Researcher: The target is a type VII toxin-antitoxin system HepT family RNase toxin from Nitrosomonas: MPPLGKTCCQIKSELLQLNLTRAVQLCIDIGSHILSHTNCPAPQTMGSVFTLLQEASVISSTTSQQLKKAVGFRNIAVHQYEAINWEIVYTISQHSPQDFCRFAQEISRYAGL

The starting minibinder is: MSDEVEFMRDIADRLPENAGNEEEAEGVMPIFKLILIAYLIEEVLRSEESEEDAEEIMEEFTRAYVKMRRKLLRKLRRR

Here is the predicted structure of the unmutated complex.
Amino acid sequence: MPPLGKTCCQIKSELLQLNLTRAVQLCIDIGSHILSHTNCPAPQTMGSVFTLLQEASVISSTTSQQLKKAVGFRNIAVHQYEAINWEIVYTISQHSPQDFCRFAQEISRYAGL
Amino acid sequence: MSDEVEFMRDIADRLPENAGNEEEAEGVMPIFKLILIAYLIEEVLRSEESEEDAEEIMEEFTRAYVKMRRKLLRKLRRR
Repeated sequence: MPPLGKTCCQIKSELLQLNLTRAVQLCIDIGSHILSHTNCPAPQTMGSVFTLLQEASVISSTTSQQLKKAVGFRNIAVHQYEAINWEIVYTISQHSPQDFCRFAQEISRYAGL
Repeated sequence: MSDEVEFMRDIADRLPENAGNEEEAEGVMPIFKLILIAYLIEEVLRSEESEEDAEEIMEEFTRAYVKMRRKLLRKLRRR
């Protein structure tokens, strides 16, 4: 049941933002877990997780670059209390699922799964 | 697209089978959850239906995650 005063588009945008943010956090958590089993220093930023994974040949440069952009979105979404522009959410939602799946594929290959 | 969706489903189906111990199962669940969320985002984006349908899609994926977690944990702890 939708909250009072919200339109269908607002609810859809909020669901997309929530799940995009969750997906980015999962990628960071997965990557950090892998890095904790290496001799790498702890990442200083969320984006550096992906840089370190790329340098260790765990993920491709394409996946690293795209997930760093997704971190940028996640940081905006988490720290702003105002609605994010629907067009931005829509554009990211069109492409980010492919990046998340590519990351999952590359991590699974690395881990022998 | 269609090929990537099929790949994601294949991974999601195989991940519980490939986990041979509790540590591997704990590592598999975040990957499975990420794949489910990617599917959820695509499904919500493609939905042209009401807000109720979007929320229903979210609930369906949440139930799938919980069901898979219970199944995996039962498999590994009940020998």

Modeller: Every structure and outcome here comes from computational prediction, with nothing measured in a lab.

Researcher: What does E49P+E55R do to the binder?

Modeller: It is predicted to bind far worse. Binder loop residue Glu49 originally grazes target Cys8, while Glu55 in helix 3 has no steady partner. The variant cannot be placed reliably, so contacts cannot explain the drop. The starting design stays.

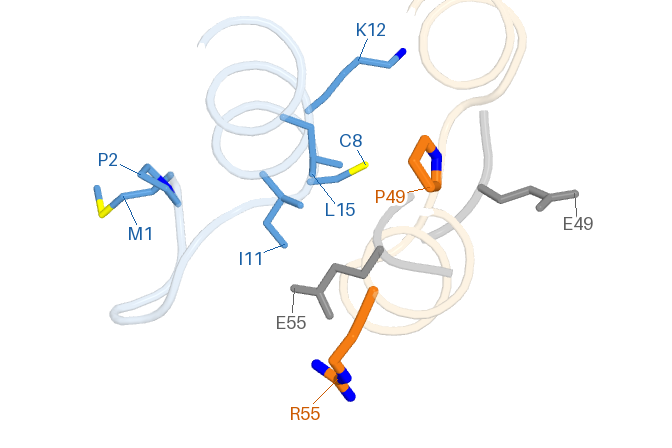
E49P+E55R near target Cys8, Ile11 and Lys12, with old side chains gray, new ones orange and target residues blue. These views use one predicted model apiece and draw its polar contacts as dashes; the text counts only contacts that most of the models share.

Researcher: And N18K+G27L+P30L+M58Q?

Modeller: This outperforms the start in silico and becomes the working design. In binder helix 2, Leu27 reaches target Ile34 and Leu113, where glycine had no steady contact. Binder Lys18 and Leu30 keep target Leu113 and Ile30 respectively, and Gln58 brushes the target. Covering more hydrophobic surface may help, but no mutation is isolated.

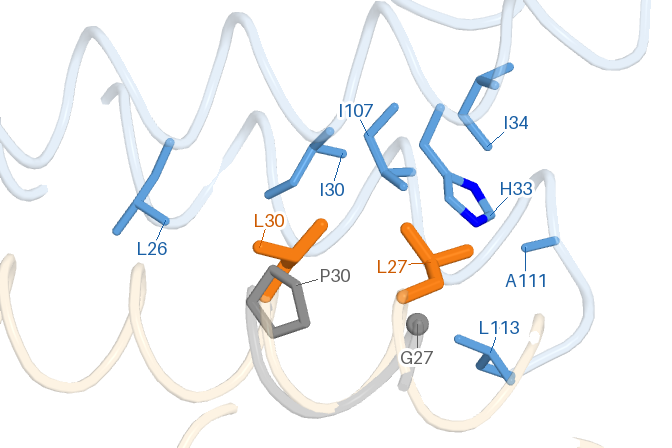
G27L+P30L beside target Ile30, Ile34 and Leu113.

Researcher: What about K18Y+L34M+Q58Y?

Modeller: It underperforms in silico and is dropped. Midway along helix 2, Met34 keeps most of leucine's partners but trades target Ala23 for Ala104. Binder Tyr18 still meets target Leu113, which binder Leu27 loses, and Tyr58 only skims target Arg22.

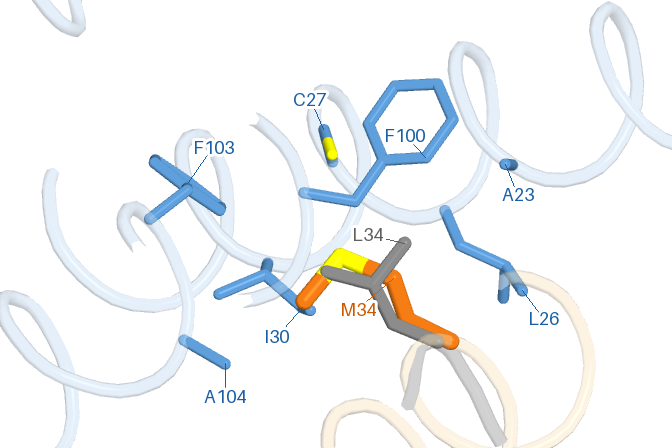
L34M among target Ala23, Leu26, Phe100 and Ala104.

Researcher: How does D3E+I35V fare?

Modeller: It is predicted to be tolerated, with no gain, so the working design stands. Binder position 3 has no steady contact either way. The shorter Val35 loosens its contact with target Ala104, perhaps offset by new hydrogen bonds elsewhere.

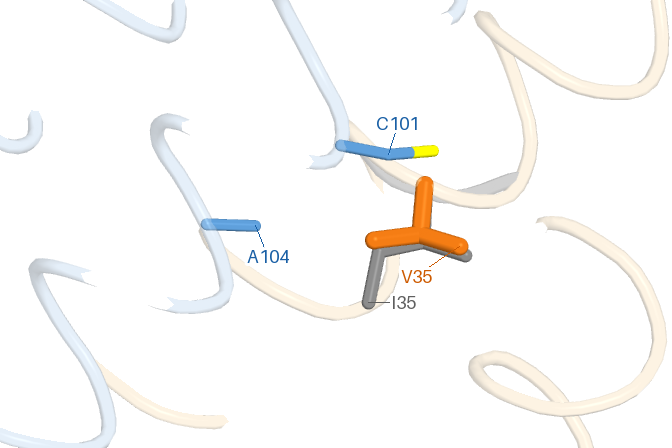
I35V beside target Cys101 and Ala104.

Researcher: What happens with F7M+K33I+E51V?

Modeller: Predicted binding is about the same, and none is kept. Binder Met7 loses a faint touch on target Gln105, Ile33 rests against target Leu26 as lysine did, and Val51 meets target Cys8 as well as Ile11.

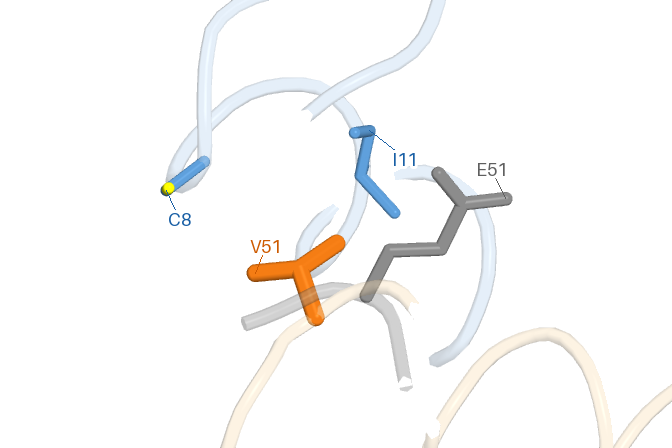
E51V beside target Cys8 and Ile11.

Researcher: And E23D+E42R?

Modeller: The pair is neutral in silico and is not adopted. Binder Asp23 hydrogen-bonds to target His33 and His37, which glutamate hardly reached; such bonds may merely replace bonds to water. Binder Arg42 keeps target Pro97 despite the reversed charge.

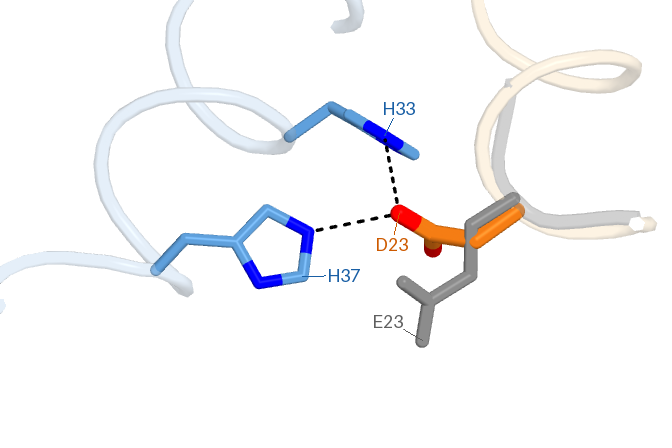
E23D with target His33 and His37.

Researcher: What comes of I37A+V44L+E51P+K71R?

Modeller: These are predicted to be tolerated, leaving the working design unchanged. Binder Ala37 largely withdraws from target Asn19 and Ala23, while Leu44 adds target Leu15 and a backbone hydrogen bond to Lys12. Binder Pro51 adds target Cys8, and position 71 stays uninvolved. Gains and losses may cancel.

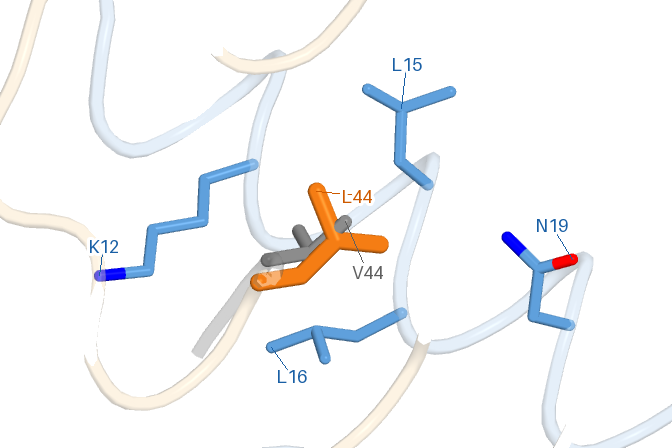
V44L beside target Lys12, Leu15 and Leu16.

Researcher: How about L30H+L34E?

Modeller: That is predicted to be severely damaging and is discarded. Binder Leu30 lies against target Ile30, and Leu34 sits among target Ala23, Leu26, Cys27, Ile30, Phe100 and Phe103. Burying a charge there is probably costly, but both leucines change and the variant has no dependable placement.

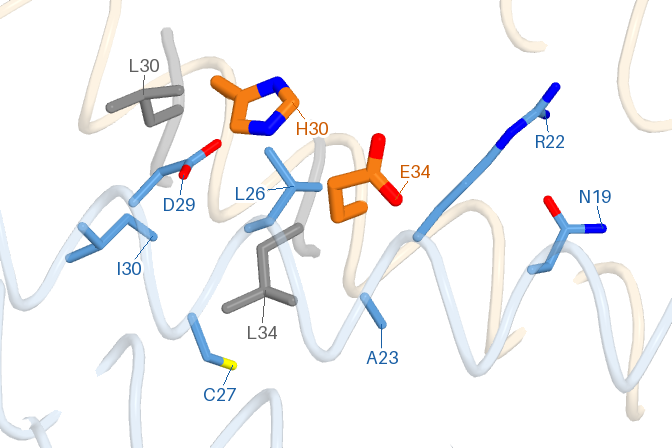
L30H+L34E laid onto the earlier design's pose, near target Ala23, Leu26 and Ile30.

Researcher: And L34Y+E51W?

Modeller: It is predicted to bind worse, so neither stays. Binder Tyr34 keeps leucine's partners, adds target Ala104 and hydrogen-bonds to the Phe100 backbone; binder Trp51 adds target Pro2. However, binder Leu27 and Ala38 lose target Leu113 and Pro97 respectively, suggesting that extra bulk shifts helix 2.

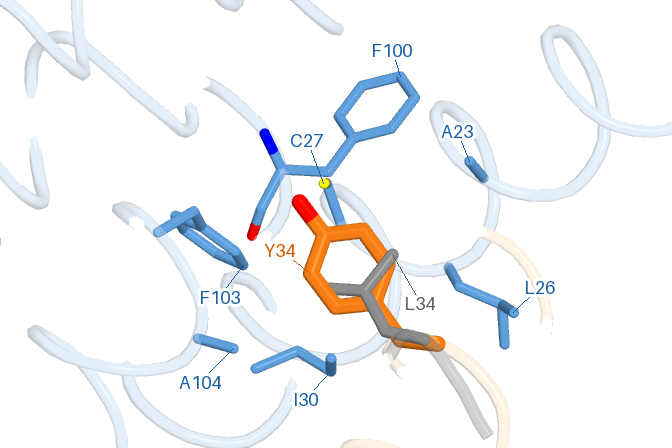
L34Y among target Cys27, Phe100 and Phe103.

Researcher: What does D10R+S47G do?

Modeller: It is predicted to be advantageous, and both join the working design. Binder position 10 has no steady contact before or after, and loop Gly47 retains serine's backbone hydrogen bond to target Lys12. Binder Val5 gains target Gln98, so helix 1 may settle differently, but the mutated residues' own contacts don't explain the gain.

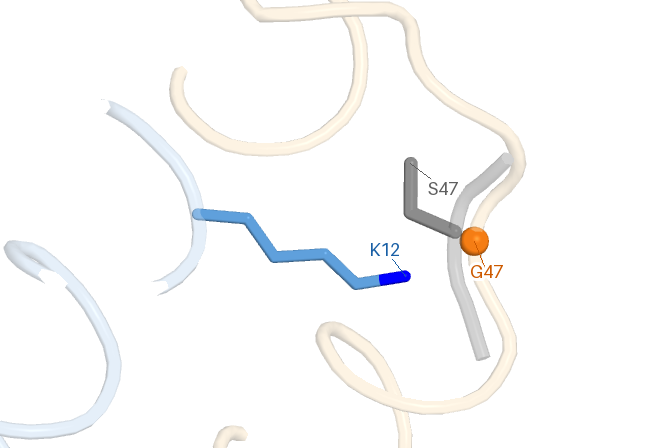
S47G beside target Lys12.

Researcher: What about V5T+L27F+I35V+L45G?

Modeller: This underperforms badly in silico and is dropped. Binder Gly45 gives up leucine's packing against target Leu16, Tyr90, Ser93 and Gln94, leaving a backbone hydrogen bond to Gln94. Binder Thr5 loses target Pro97, Gln98 and Cys101; Phe27 swaps target Leu113 for Ile30; and Val35 only brushes target Ala104. Lost hydrophobic packing is a plausible cause.

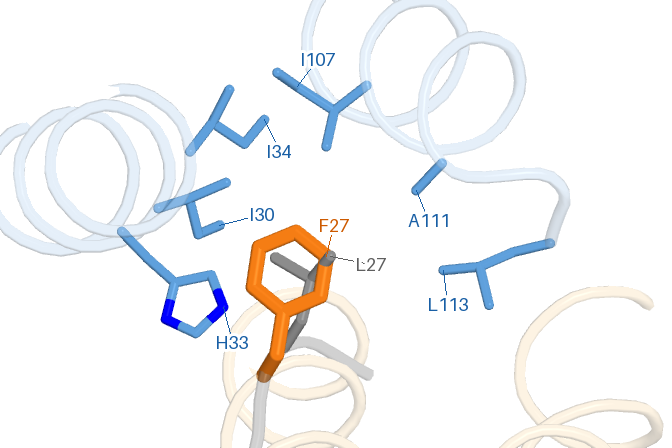
L27F near target Ile30, His33, Ile34 and Leu113.

Researcher: And S2Y+M8H+L45H?

Modeller: Predicted binding is worse, so the working design holds. Binder Tyr2 loses target Gln98. Binder His8 and His45 hydrogen-bond to the target's Cys101 backbone and Ser93, but lose its Ala104 and Leu16, respectively. The polar bonds may not repay that packing.

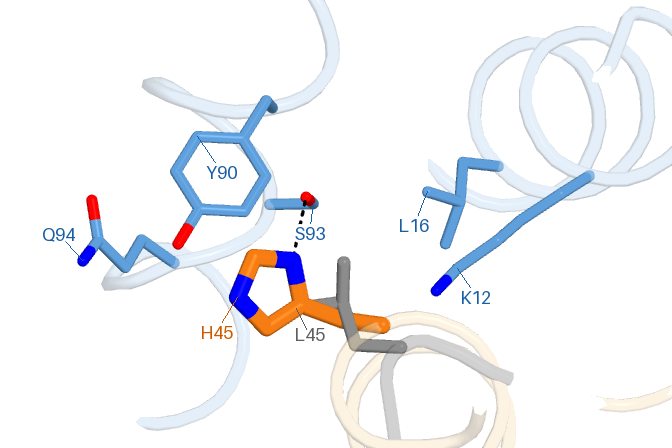
L45H among target Leu16, Tyr90 and Ser93.

Researcher: How does E23A+V44I+E49M do?

Modeller: It is predicted to bind better and becomes the working design. Where glutamate met target Cys8, binder Met49 lies across target Ile11, Lys12 and Leu15. Binder Ile44 loses a backbone hydrogen bond but, like Ala54, gains target Leu15. Binder Ala23 exchanges its target His37 contacts for a backbone hydrogen bond to His33. The hydrophobic cluster around Leu15 may be responsible, though the mutations come together.

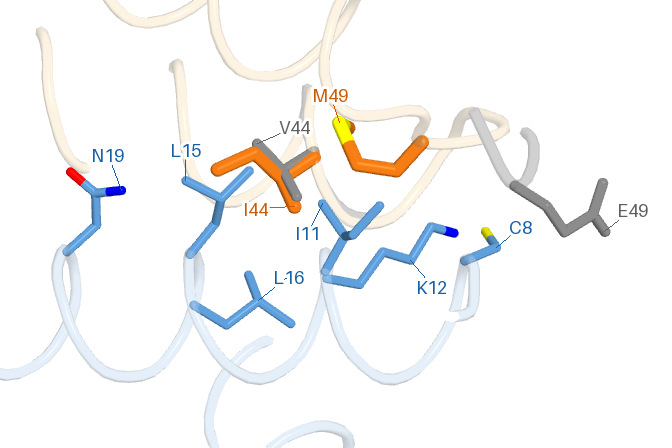
V44I+E49M beside target Ile11, Lys12, Leu15 and Leu16.

Researcher: What happens with E4R+M49E?

Modeller: The pair is predicted to be very damaging and is rejected. Binder Glu49 loses methionine's contacts and just grazes target Cys8. Binder Arg4 touches target Gln98 but forfeits glutamate's salt bridge to target Arg102, while Ser2 and Val5 in the binder also lose contacts. Either mutation could account for the drop.

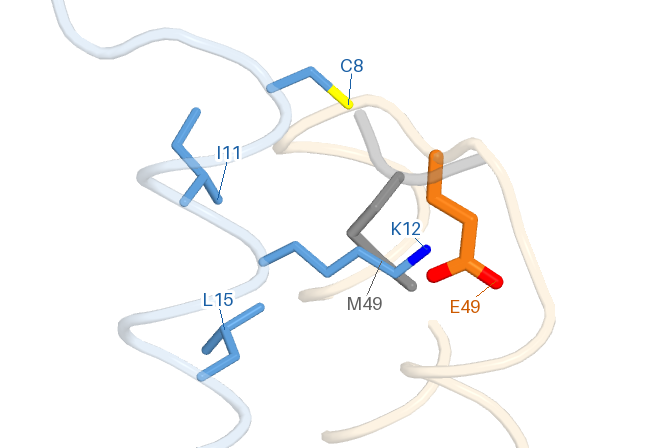
M49E near target Cys8, Ile11 and Leu15.

Researcher: And K33R+E42K?

Modeller: It is predicted to bind far worse, and neither is kept. The two positions still meet target Leu26 and Pro97, but binder Glu4 loses its salt bridge, and Ser2 and Val5 each lose a contact. E42R was tolerated in an earlier design, so positive charge alone is a poor explanation; disturbance of helix 1 may matter more.

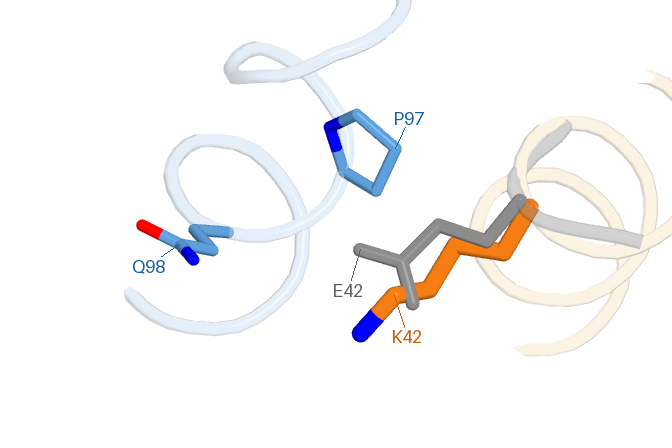
E42K beside target Pro97 and Gln98.

Researcher: What about L27I+L34M+E42I?

Modeller: It underperforms heavily in silico and is dropped. Binder Ile27 gains target Ile30 but loses His33 and Leu113, Met34 again trades target Ala23 for Ala104, and Ile42 keeps target Pro97. The binder's Glu4 salt bridge also disappears, so no single cause stands out.

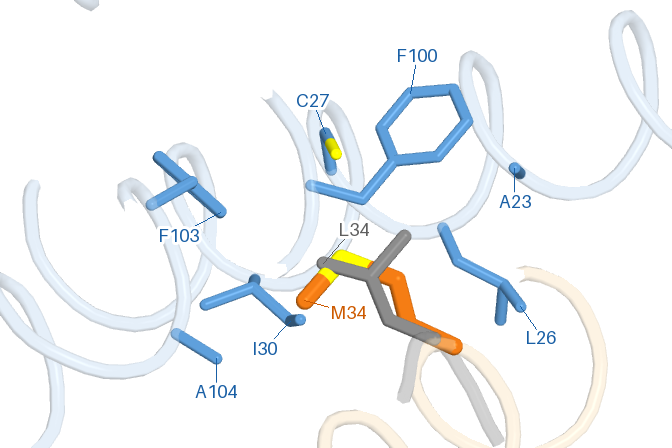
L34M among target Ala23, Ile30, Phe103 and Ala104.

Researcher: Which design is best overall?

Modeller: The one carrying D10R+N18K+E23A+G27L+P30L+V44I+S47G+E49M+M58Q, which has a confidently modelled interface and is predicted to bind far better than the start: MSDEVEFMRRIADRLPEKAGNEAEAELVMLIFKLILIAYLIEEILRGEMSEEDAEEIQEEFTRAYVKMRRKLLRKLRRR

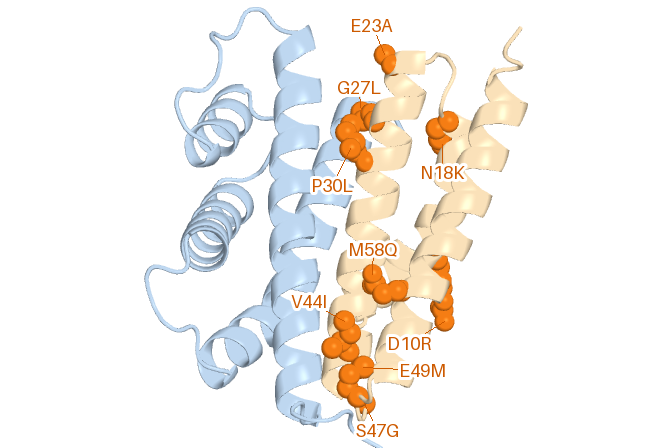
The final complex, with the target pale blue, the binder pale orange and side chains that differ from the start as orange spheres.

Researcher: So what does this target want from a binder?

Modeller: The predictions favor a long hydrophobic face on binder helix 2: Leu27 against target Ile34 and Leu113, Leu30 on target Ile30, Leu34 beside target Phe100 and Phe103, Ile41 by target Leu20 and Pro97, and Leu45 at target Leu16 and Tyr90. They also favor nonpolar side chains at binder positions 44 and 49 around target Leu15, and a loop backbone that reaches target Lys12. On helix 1, they favor nonpolar Val5 and Met8 near target Cys101, with acidic Glu4 facing target Arg102.

They disfavor replacing binder Leu34 or Leu45, or disturbing the Glu4 salt bridge: every trial doing so underperforms in silico, though each combines several mutations. Extra hydrogen bonds bring no reliable predicted gain, so avoid trading hydrophobic packing for them.